The target is a CDI immunity protein domain-containing protein from Bacillales.

Target sequence: MLIDKQPVIQDFFSFLKSDLLDVLECLSNGEPWQDHMMGYELPEHSEENEFKEGIMIFINTSSYNEIIMKSTDFYDCLKEICVEFIGENPEQKDQVNLLIDKIKVVLNL

Starting minibinder sequence: MTVPEQFALLKTEEERRAFAQRITVAELDEILARLFALLAQVGSGSPAGESYREQAALVRRVRRQKLQ

Backbone model:
């Protein structure tokens, strides 16, 4: 559950909700994403394959923080935020669920 | 002149990488803070924003390498 995760993970997903559809689109296409504060990279996005598994997330609030998450943990946290988003935006449910299904394939889950 | 200001004067990826390799993690974090602030000003998706995103990615990679 997201509430049990490290602060950097909780912060990342807390802020992600405002850009959720853009992030889901990029993830579903296997593309990197970043705004002015945070982002993620997949292993294929890192030069020289600095990590081979998982997803690297980063966020800059009062300080810069980054962590490599296991893909399963990232996906579970993403689904939690998607549930909240759908509750606030029920008309987006089918679009969000379609993107989540594509992301499961992108992450090899 | 601050470390982020010195970094901003560099013109090529190779110059930026060499500079980043010579400084501390704390100084790299100062550069990241400035790059994120610039992204907020110009928009991450703008042409200038693309350059700042690329610079930030380079700085993150060097930072990660120093922490290994």
């Amino acid at each position: 559950m997201l509430i049990d995760k490290q602060p950097v993970i909780q912060d990342f997903f807390s802020f992600l909700k405002s850009d959720l559809l853009d992030v889901l689109e990029c993830l579903s296409n296997g593309e990197p994403w970043q705004d002015h504060m945070m982002g993620y990279e997949l292993p294929e996005h890192s030069e020289e394959n600095e990590f081979k598994e998982g997803i690297m997330i980063f966020i800059n609030t009062s300080s810069y923080n980054e962590i490599i998450m296991k893909s399963t943990d990232f996906y579970d946290c993403l689904k939690e935020i998607c549930v909240e988003f759908i509750g606030e935006n029920p008309e987006q449910k089918d679009q969000v669920n379609l993107l989540i299904d594509k992301i499961k394939v992108v992450l090899n889950l | 002149m601050t470390v982020p200001e010195q970094f901003a004067l560099l013109k090529t990826e190779e110059e930026r990488r060499a500079f980043a390799q010579r400084i501390t993690v704390a100084e790299l974090d100062e550069i990241l803070a400035r790059l994120f602030a610039l992204l907020a000003q110009v928009g991450s998706g703008s042409p200038a924003g693309e350059s700042y995103r690329e610079q930030a990615a380079l700085v993150r990679r060097v930072r990660r390498q120093k922490l290994q």

Nothing was measured at the bench: all structures and effects on binding are a model's predictions.

## Variant 1: F36W

With F36W, in binder helix 3, the design ranked far worse than the start, which served as the first reference. Phe36 had nestled among the target's His36, Met37, Phe58, Asn60 and Tyr64, whereas the variant could not be placed reliably. The larger indole ring probably overfilled a site suited to a phenyl ring.

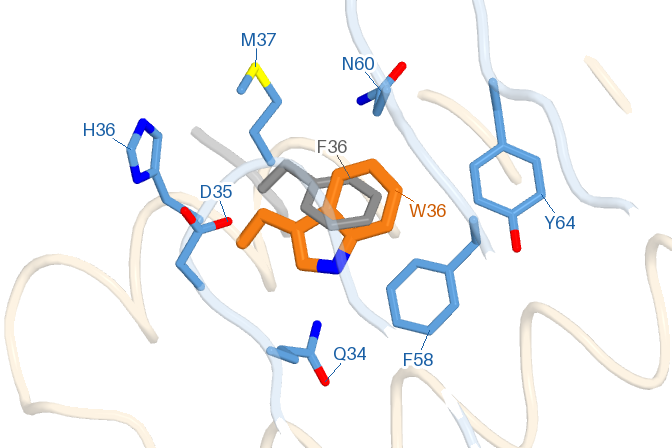
F36W near target His36, Met37, Phe58 and Tyr64, with the old side chain gray, the new one orange and target residues blue. Here and below, any dashes link polar atoms that lie close in one sampled model; only those that persist from model to model count as bonds in the text.

## Variant 2: R53P and R60H

The helix 4 swaps R53P and R60H together scored far below the reference. Arg53 had rested on target Gln34, while Arg60 had formed a salt bridge with Glu41 and lain against Phe58 and Tyr64. No dependable pose remained. Proline can disrupt a helix, and histidine is shorter than arginine and mostly neutral, so either could have been responsible.

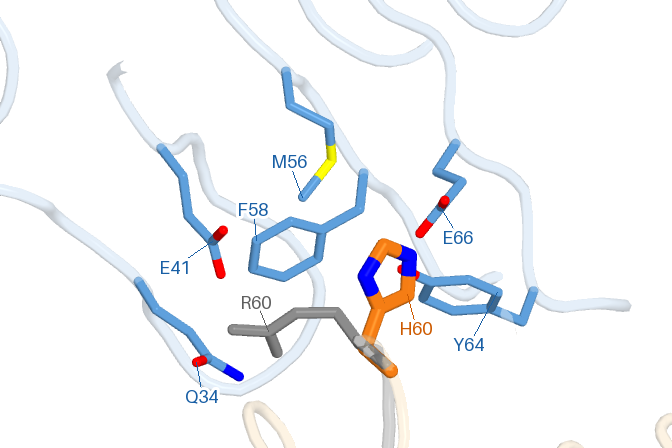
R60H near target Glu41, Phe58 and Tyr64, with the variant laid onto the reference pose.

## Variant 3: L32Y and F36Y

The modelled interface deteriorated sharply with L32Y and F36Y in helix 3. Leu32 had touched target Tyr64, beside the patch covered by binder Phe36; with two tyrosines, the binder's position became uncertain. Extra bulk at 32 or a poorly accommodated hydroxyl at 36 might explain this.

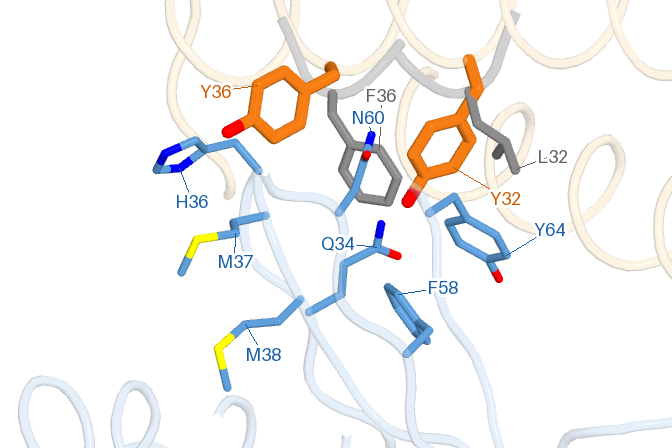
L32Y and F36Y beside target His36, Phe58, Asn60 and Tyr64.

## Variant 4: R64V

R64V, in helix 4, was expected to give a much weaker binder. Arg64 had made salt bridges to the target's Glu41, Glu50 and Glu66, and without it no convincing complex emerged. Short, uncharged valine presumably left this acidic cluster without a partner.

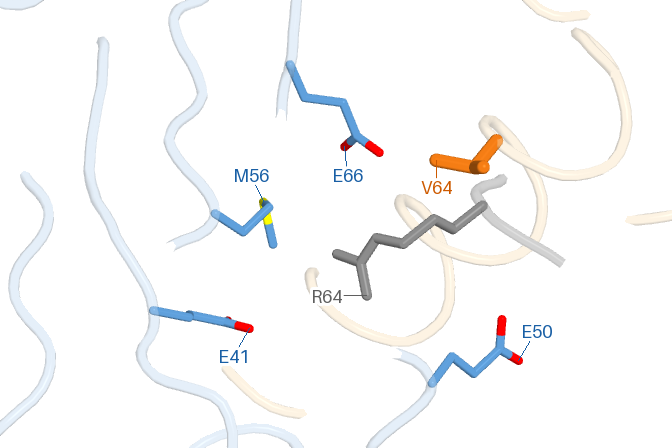
R64V facing target Glu41, Glu50, Met56 and Glu66.

## Variant 5: R53K

The helix 4 swap R53K ranked better and became the reference. Lysine lay against target Gln34 as arginine had, while binder Ser44 lost its hydrogen bond to the Gln34 backbone. The swap kept the positive charge in a smaller head group, but the contacts did not explain the gain.

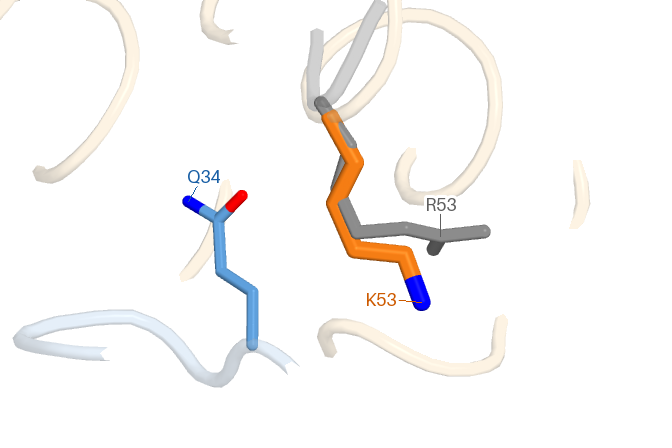
R53K next to target Gln34.

## Variant 6: R61A

With R61A in helix 4, the modelled interface improved, and the swap was kept. Arg61 had pressed against target Glu47 and Glu50, forming a salt bridge with the former. Alanine retained only the touch on Glu47, and binder Arg64 gained packing against target Glu66. Less crowding, or alanine's preference for helices, may have outweighed the lost ion pair.

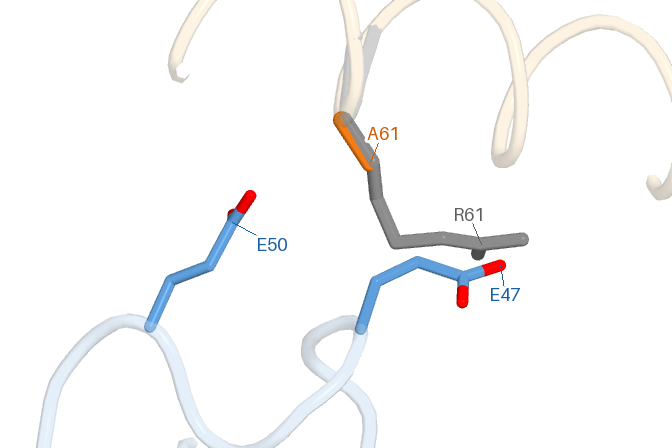
R61A beside target Glu47 and Glu50.

## Variant 7: A61K

A61K scored below the new reference, so alanine stayed. Lysine leaned on target Glu50 instead of Glu47, and the salt bridge from binder Arg17 to Glu47 disappeared. Both long, basic residues had now ranked behind alanine, suggesting that fit mattered more here than opposite charge.

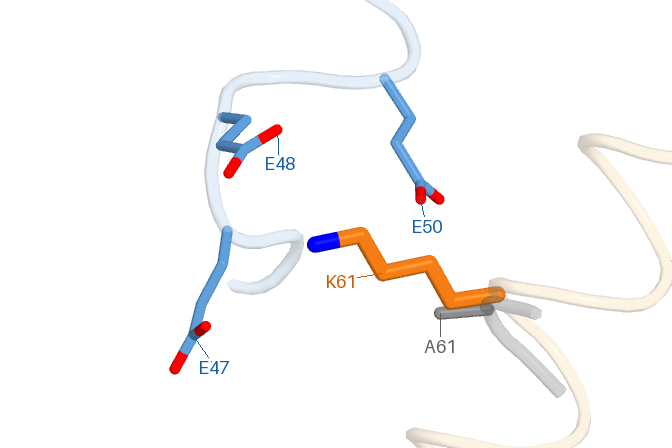
A61K among target Glu47, Glu48 and Glu50.

## Variant 8: D29L

The variant carrying D29L in helix 3 ranked far worse. Asp29 had only grazed target Tyr64, whereas leucine packed against His36, Phe58, Asn60 and Tyr64 in a different binding pose. These were partners of binder Phe36 in the reference, so the added hydrophobic group may have encouraged a competing, poorer arrangement.

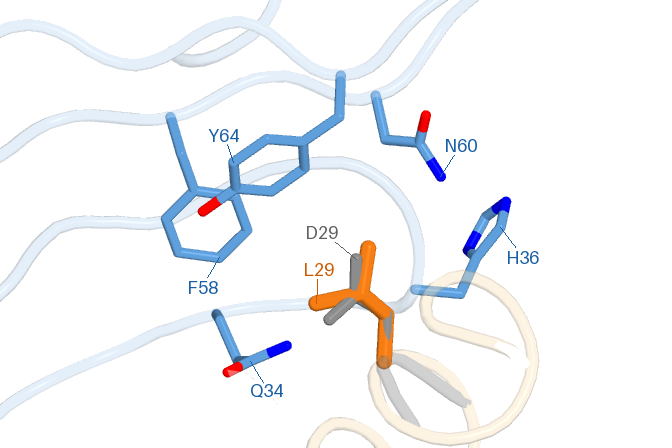
D29L near target His36, Phe58, Asn60 and Tyr64, with the old binder laid onto the new pose.

## Variant 9: A56Y

A56Y, in helix 4, scored far below the reference. Ala56 had made no consistent contact with the target, and the tyrosine variant found no trustworthy pose. There was probably too little room for an aromatic ring.

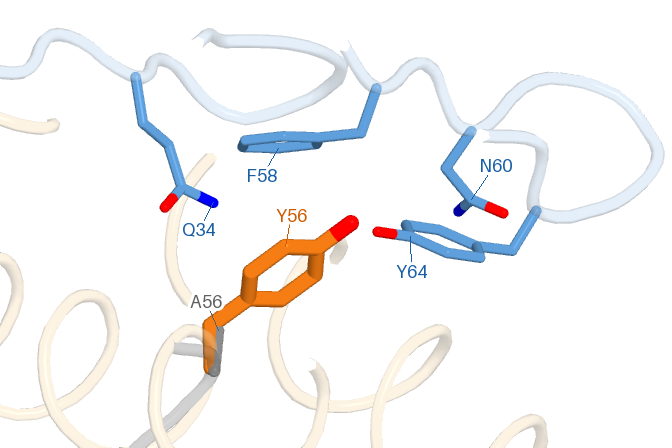
A56Y near target Gln34, Phe58, Asn60 and Tyr64, with the variant superposed on the reference pose.

## Variant 10: A56N

A56N, at the same position, was expected to give a stronger binder and was carried forward. Asparagine brushed target Gln34 and Phe58, although binder Arg64 gave up its salt bridge to Glu41. A modest polar side chain may have reached across a gap that alanine left open and tyrosine overfilled.

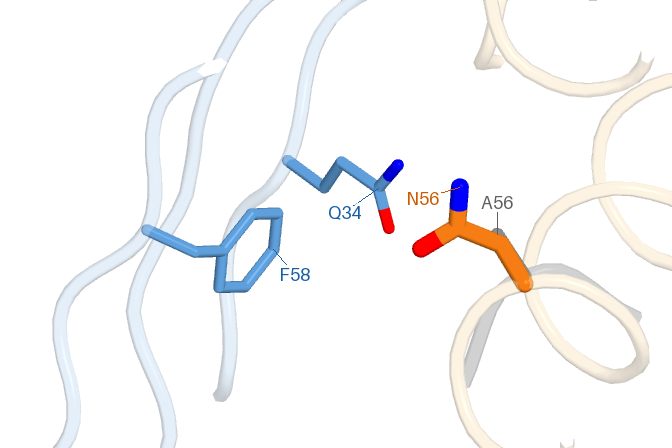
A56N beside target Gln34 and Phe58.

## Variant 11: K53R and N56A

Restoring two starting residues, through K53R and N56A, made the modelled interface deteriorate greatly. Arg53 still rested on target Gln34, but Ala56 lost the light contacts of asparagine. Elsewhere, binder Ser44 and Arg60 gained hydrogen bonds to Gln34, and Arg64 recovered its bridge to target Glu41. These added polar contacts did not account for the decline, which nonetheless agreed with the earlier single swaps.

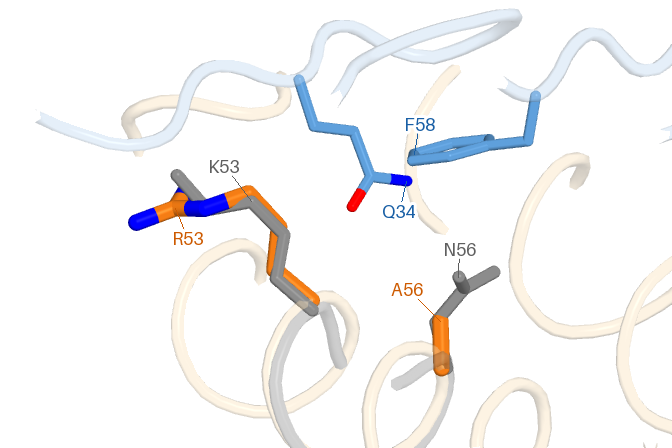
K53R and N56A near target Gln34 and Phe58.

## Variant 12: L39I and A40G

Together, L39I and A40G in helix 3 ranked far better, giving a new reference. Leu39 and Ala40 had both sat against target His36. Ile39 met Asp35 instead, and Gly40 only skimmed His36, while binder Ser44 traded packing on Asp35 for a hydrogen bond to the Gln34 backbone. The reshaped helix surface may have suited this target loop better, though neither swap was tested alone.

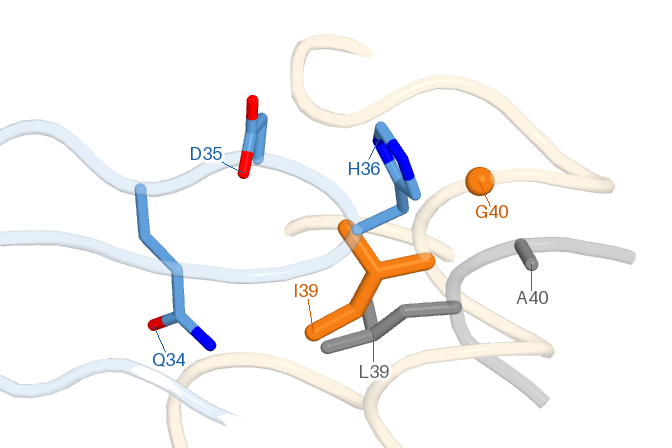
L39I and A40G alongside target Gln34, Asp35 and His36.

## Variant 13: S44Y

The binder loop swap S44Y scored far below that reference. Serine's hydrogen bond to the target's Gln34 backbone gave way to tyrosine packing on Asp35, and binder Arg64 gained packing on target Glu66. The bond had been dispensable in variant 5, so the ring's bulk may have mattered as well.

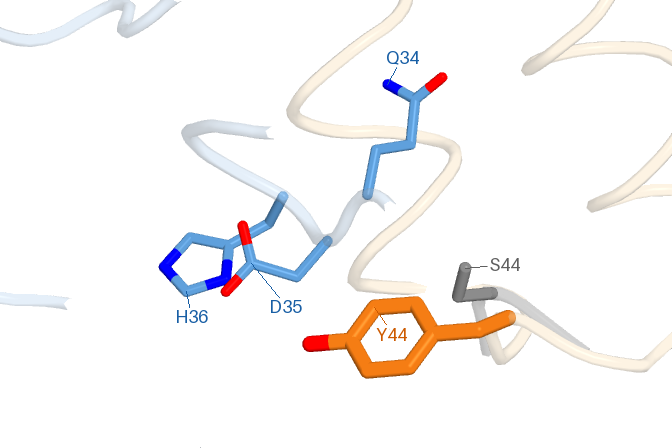
S44Y by target Gln34, Asp35 and His36.

## Variant 14: R60K

A much weaker binder was predicted for R60K in helix 4. Lysine preserved both the salt bridge to target Glu41 and the packing on Phe58 and Tyr64. Binder Arg17 gained a bridge to target Glu48, and Arg64 lost contact with target Met56. These shifts hardly explained so large a drop; arginine's flat guanidinium group may fit the aromatic surface better.

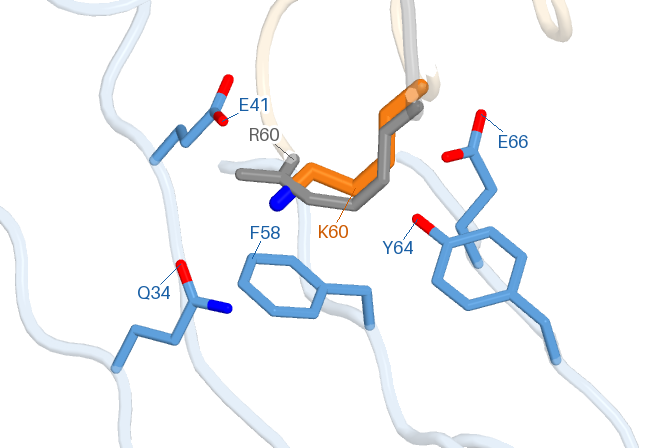
R60K near target Glu41, Phe58 and Tyr64.

## Variant 15: F36N and A37T

Combining F36N and A37T in helix 3 gave a variant that ranked far worse. Phe36 had contacted target Gln34, His36, Met37, Phe58, Asn60 and Tyr64, while Ala37 had just reached His36. Afterwards the binder had no well-defined placement. Loss of the phenyl ring was the likelier cause, although threonine may have contributed.

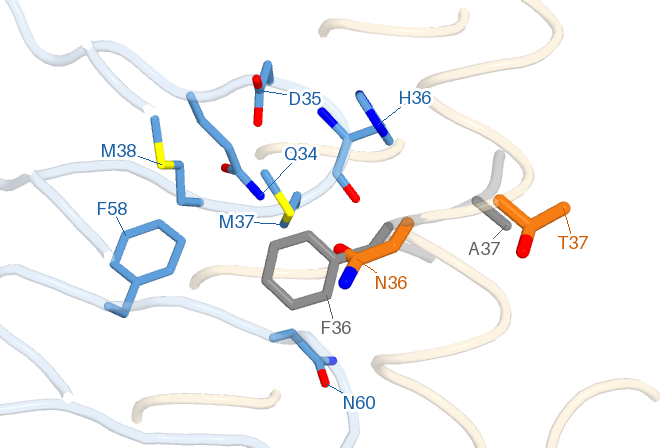
F36N and A37T near target His36, Met37, Phe58 and Asn60.

## Variant 16: A61S

A61S, in helix 4, scored about level with the reference, and alanine was retained. Serine kept the contact with target Glu47 and added a hydrogen bond to Glu50. That bond perhaps only replaced one to water, and the result fitted a preference for small residues here.

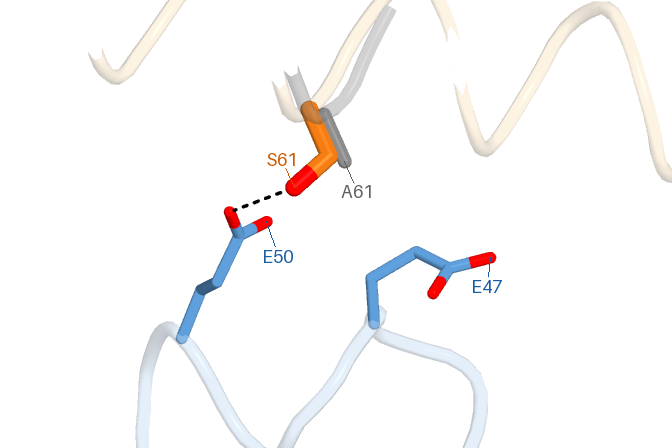
A61S beside target Glu47 and Glu50.

## Variant 17: R17K and Q65F

With R17K in helix 2 and Q65F in helix 4, the modelled interface deteriorated severely. Arg17 had paired with target Glu47 and Gln65 had lightly touched Glu50, but neither replacement held a steady contact. Binder Arg64 lost its packing on Glu50, and binder Glu13 lay near the like-charged Glu48 instead of Glu47. A looser hold on this acidic region seemed plausible, but the swaps could not be judged separately.

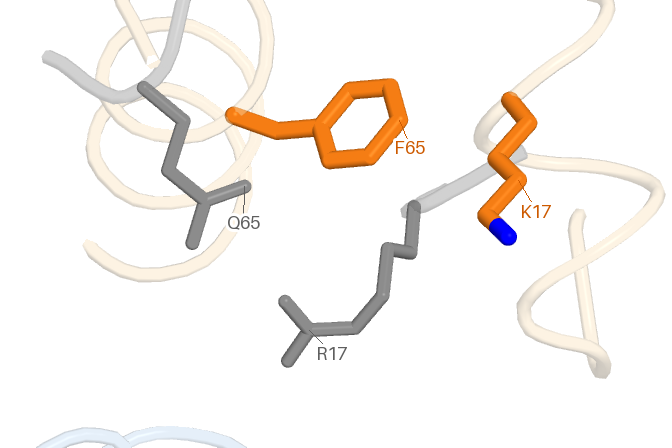
R17K and Q65F, with the old binder laid onto the new pose and no target residue close enough to draw.

## What the target wants

The best design was variant 12, which carried L39I, A40G, R53K, A56N and R61A. It ranked far better than the start, and its interface was predicted with confidence.

Final sequence: MTVPEQFALLKTEEERRAFAQRITVAELDEILARLFALIGQVGSGSPAGESYKEQNALVRAVRRQKLQ

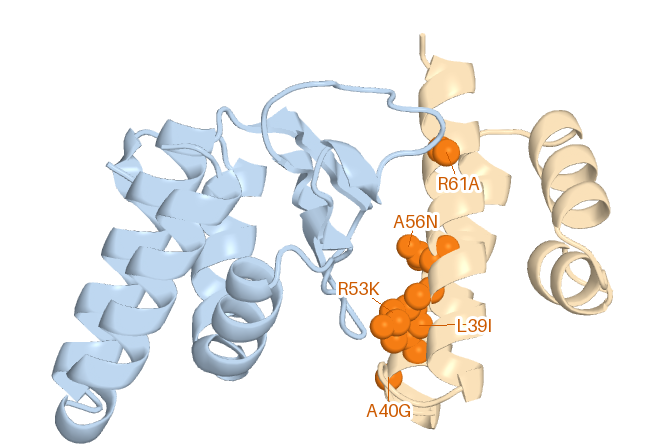
The final complex, with the target pale blue, the binder pale orange and side chains differing from the start as orange spheres.

The predictions favored phenylalanine at binder position 36, set between the target's loop around His36 and its strand residues Phe58, Asn60 and Tyr64. The binder's Leu32 and Arg63 added packing on Tyr64. Arginine was preferred at 60, spanning target Glu41 and the aromatic rings, and at 64, pairing with Glu50 and Glu66. Binder Arg17 bridged to Glu47, though its contribution was never isolated.

Around these anchors, the favored binder had lysine at 53, a small residue at 61, and asparagine at 56, which hydrogen-bonded to target Gln34 in the final model. Ile39 and Gly40, favored as a pair, joined the compact Ser44 along the target loop.

The predictions argued against bulky rings at 44 and 56, tryptophan at 36, leucine at 29 and long basic side chains at 61. Extra contacts or a conserved charge did not guarantee a better rank, and side-chain size and shape appeared to count at least as much.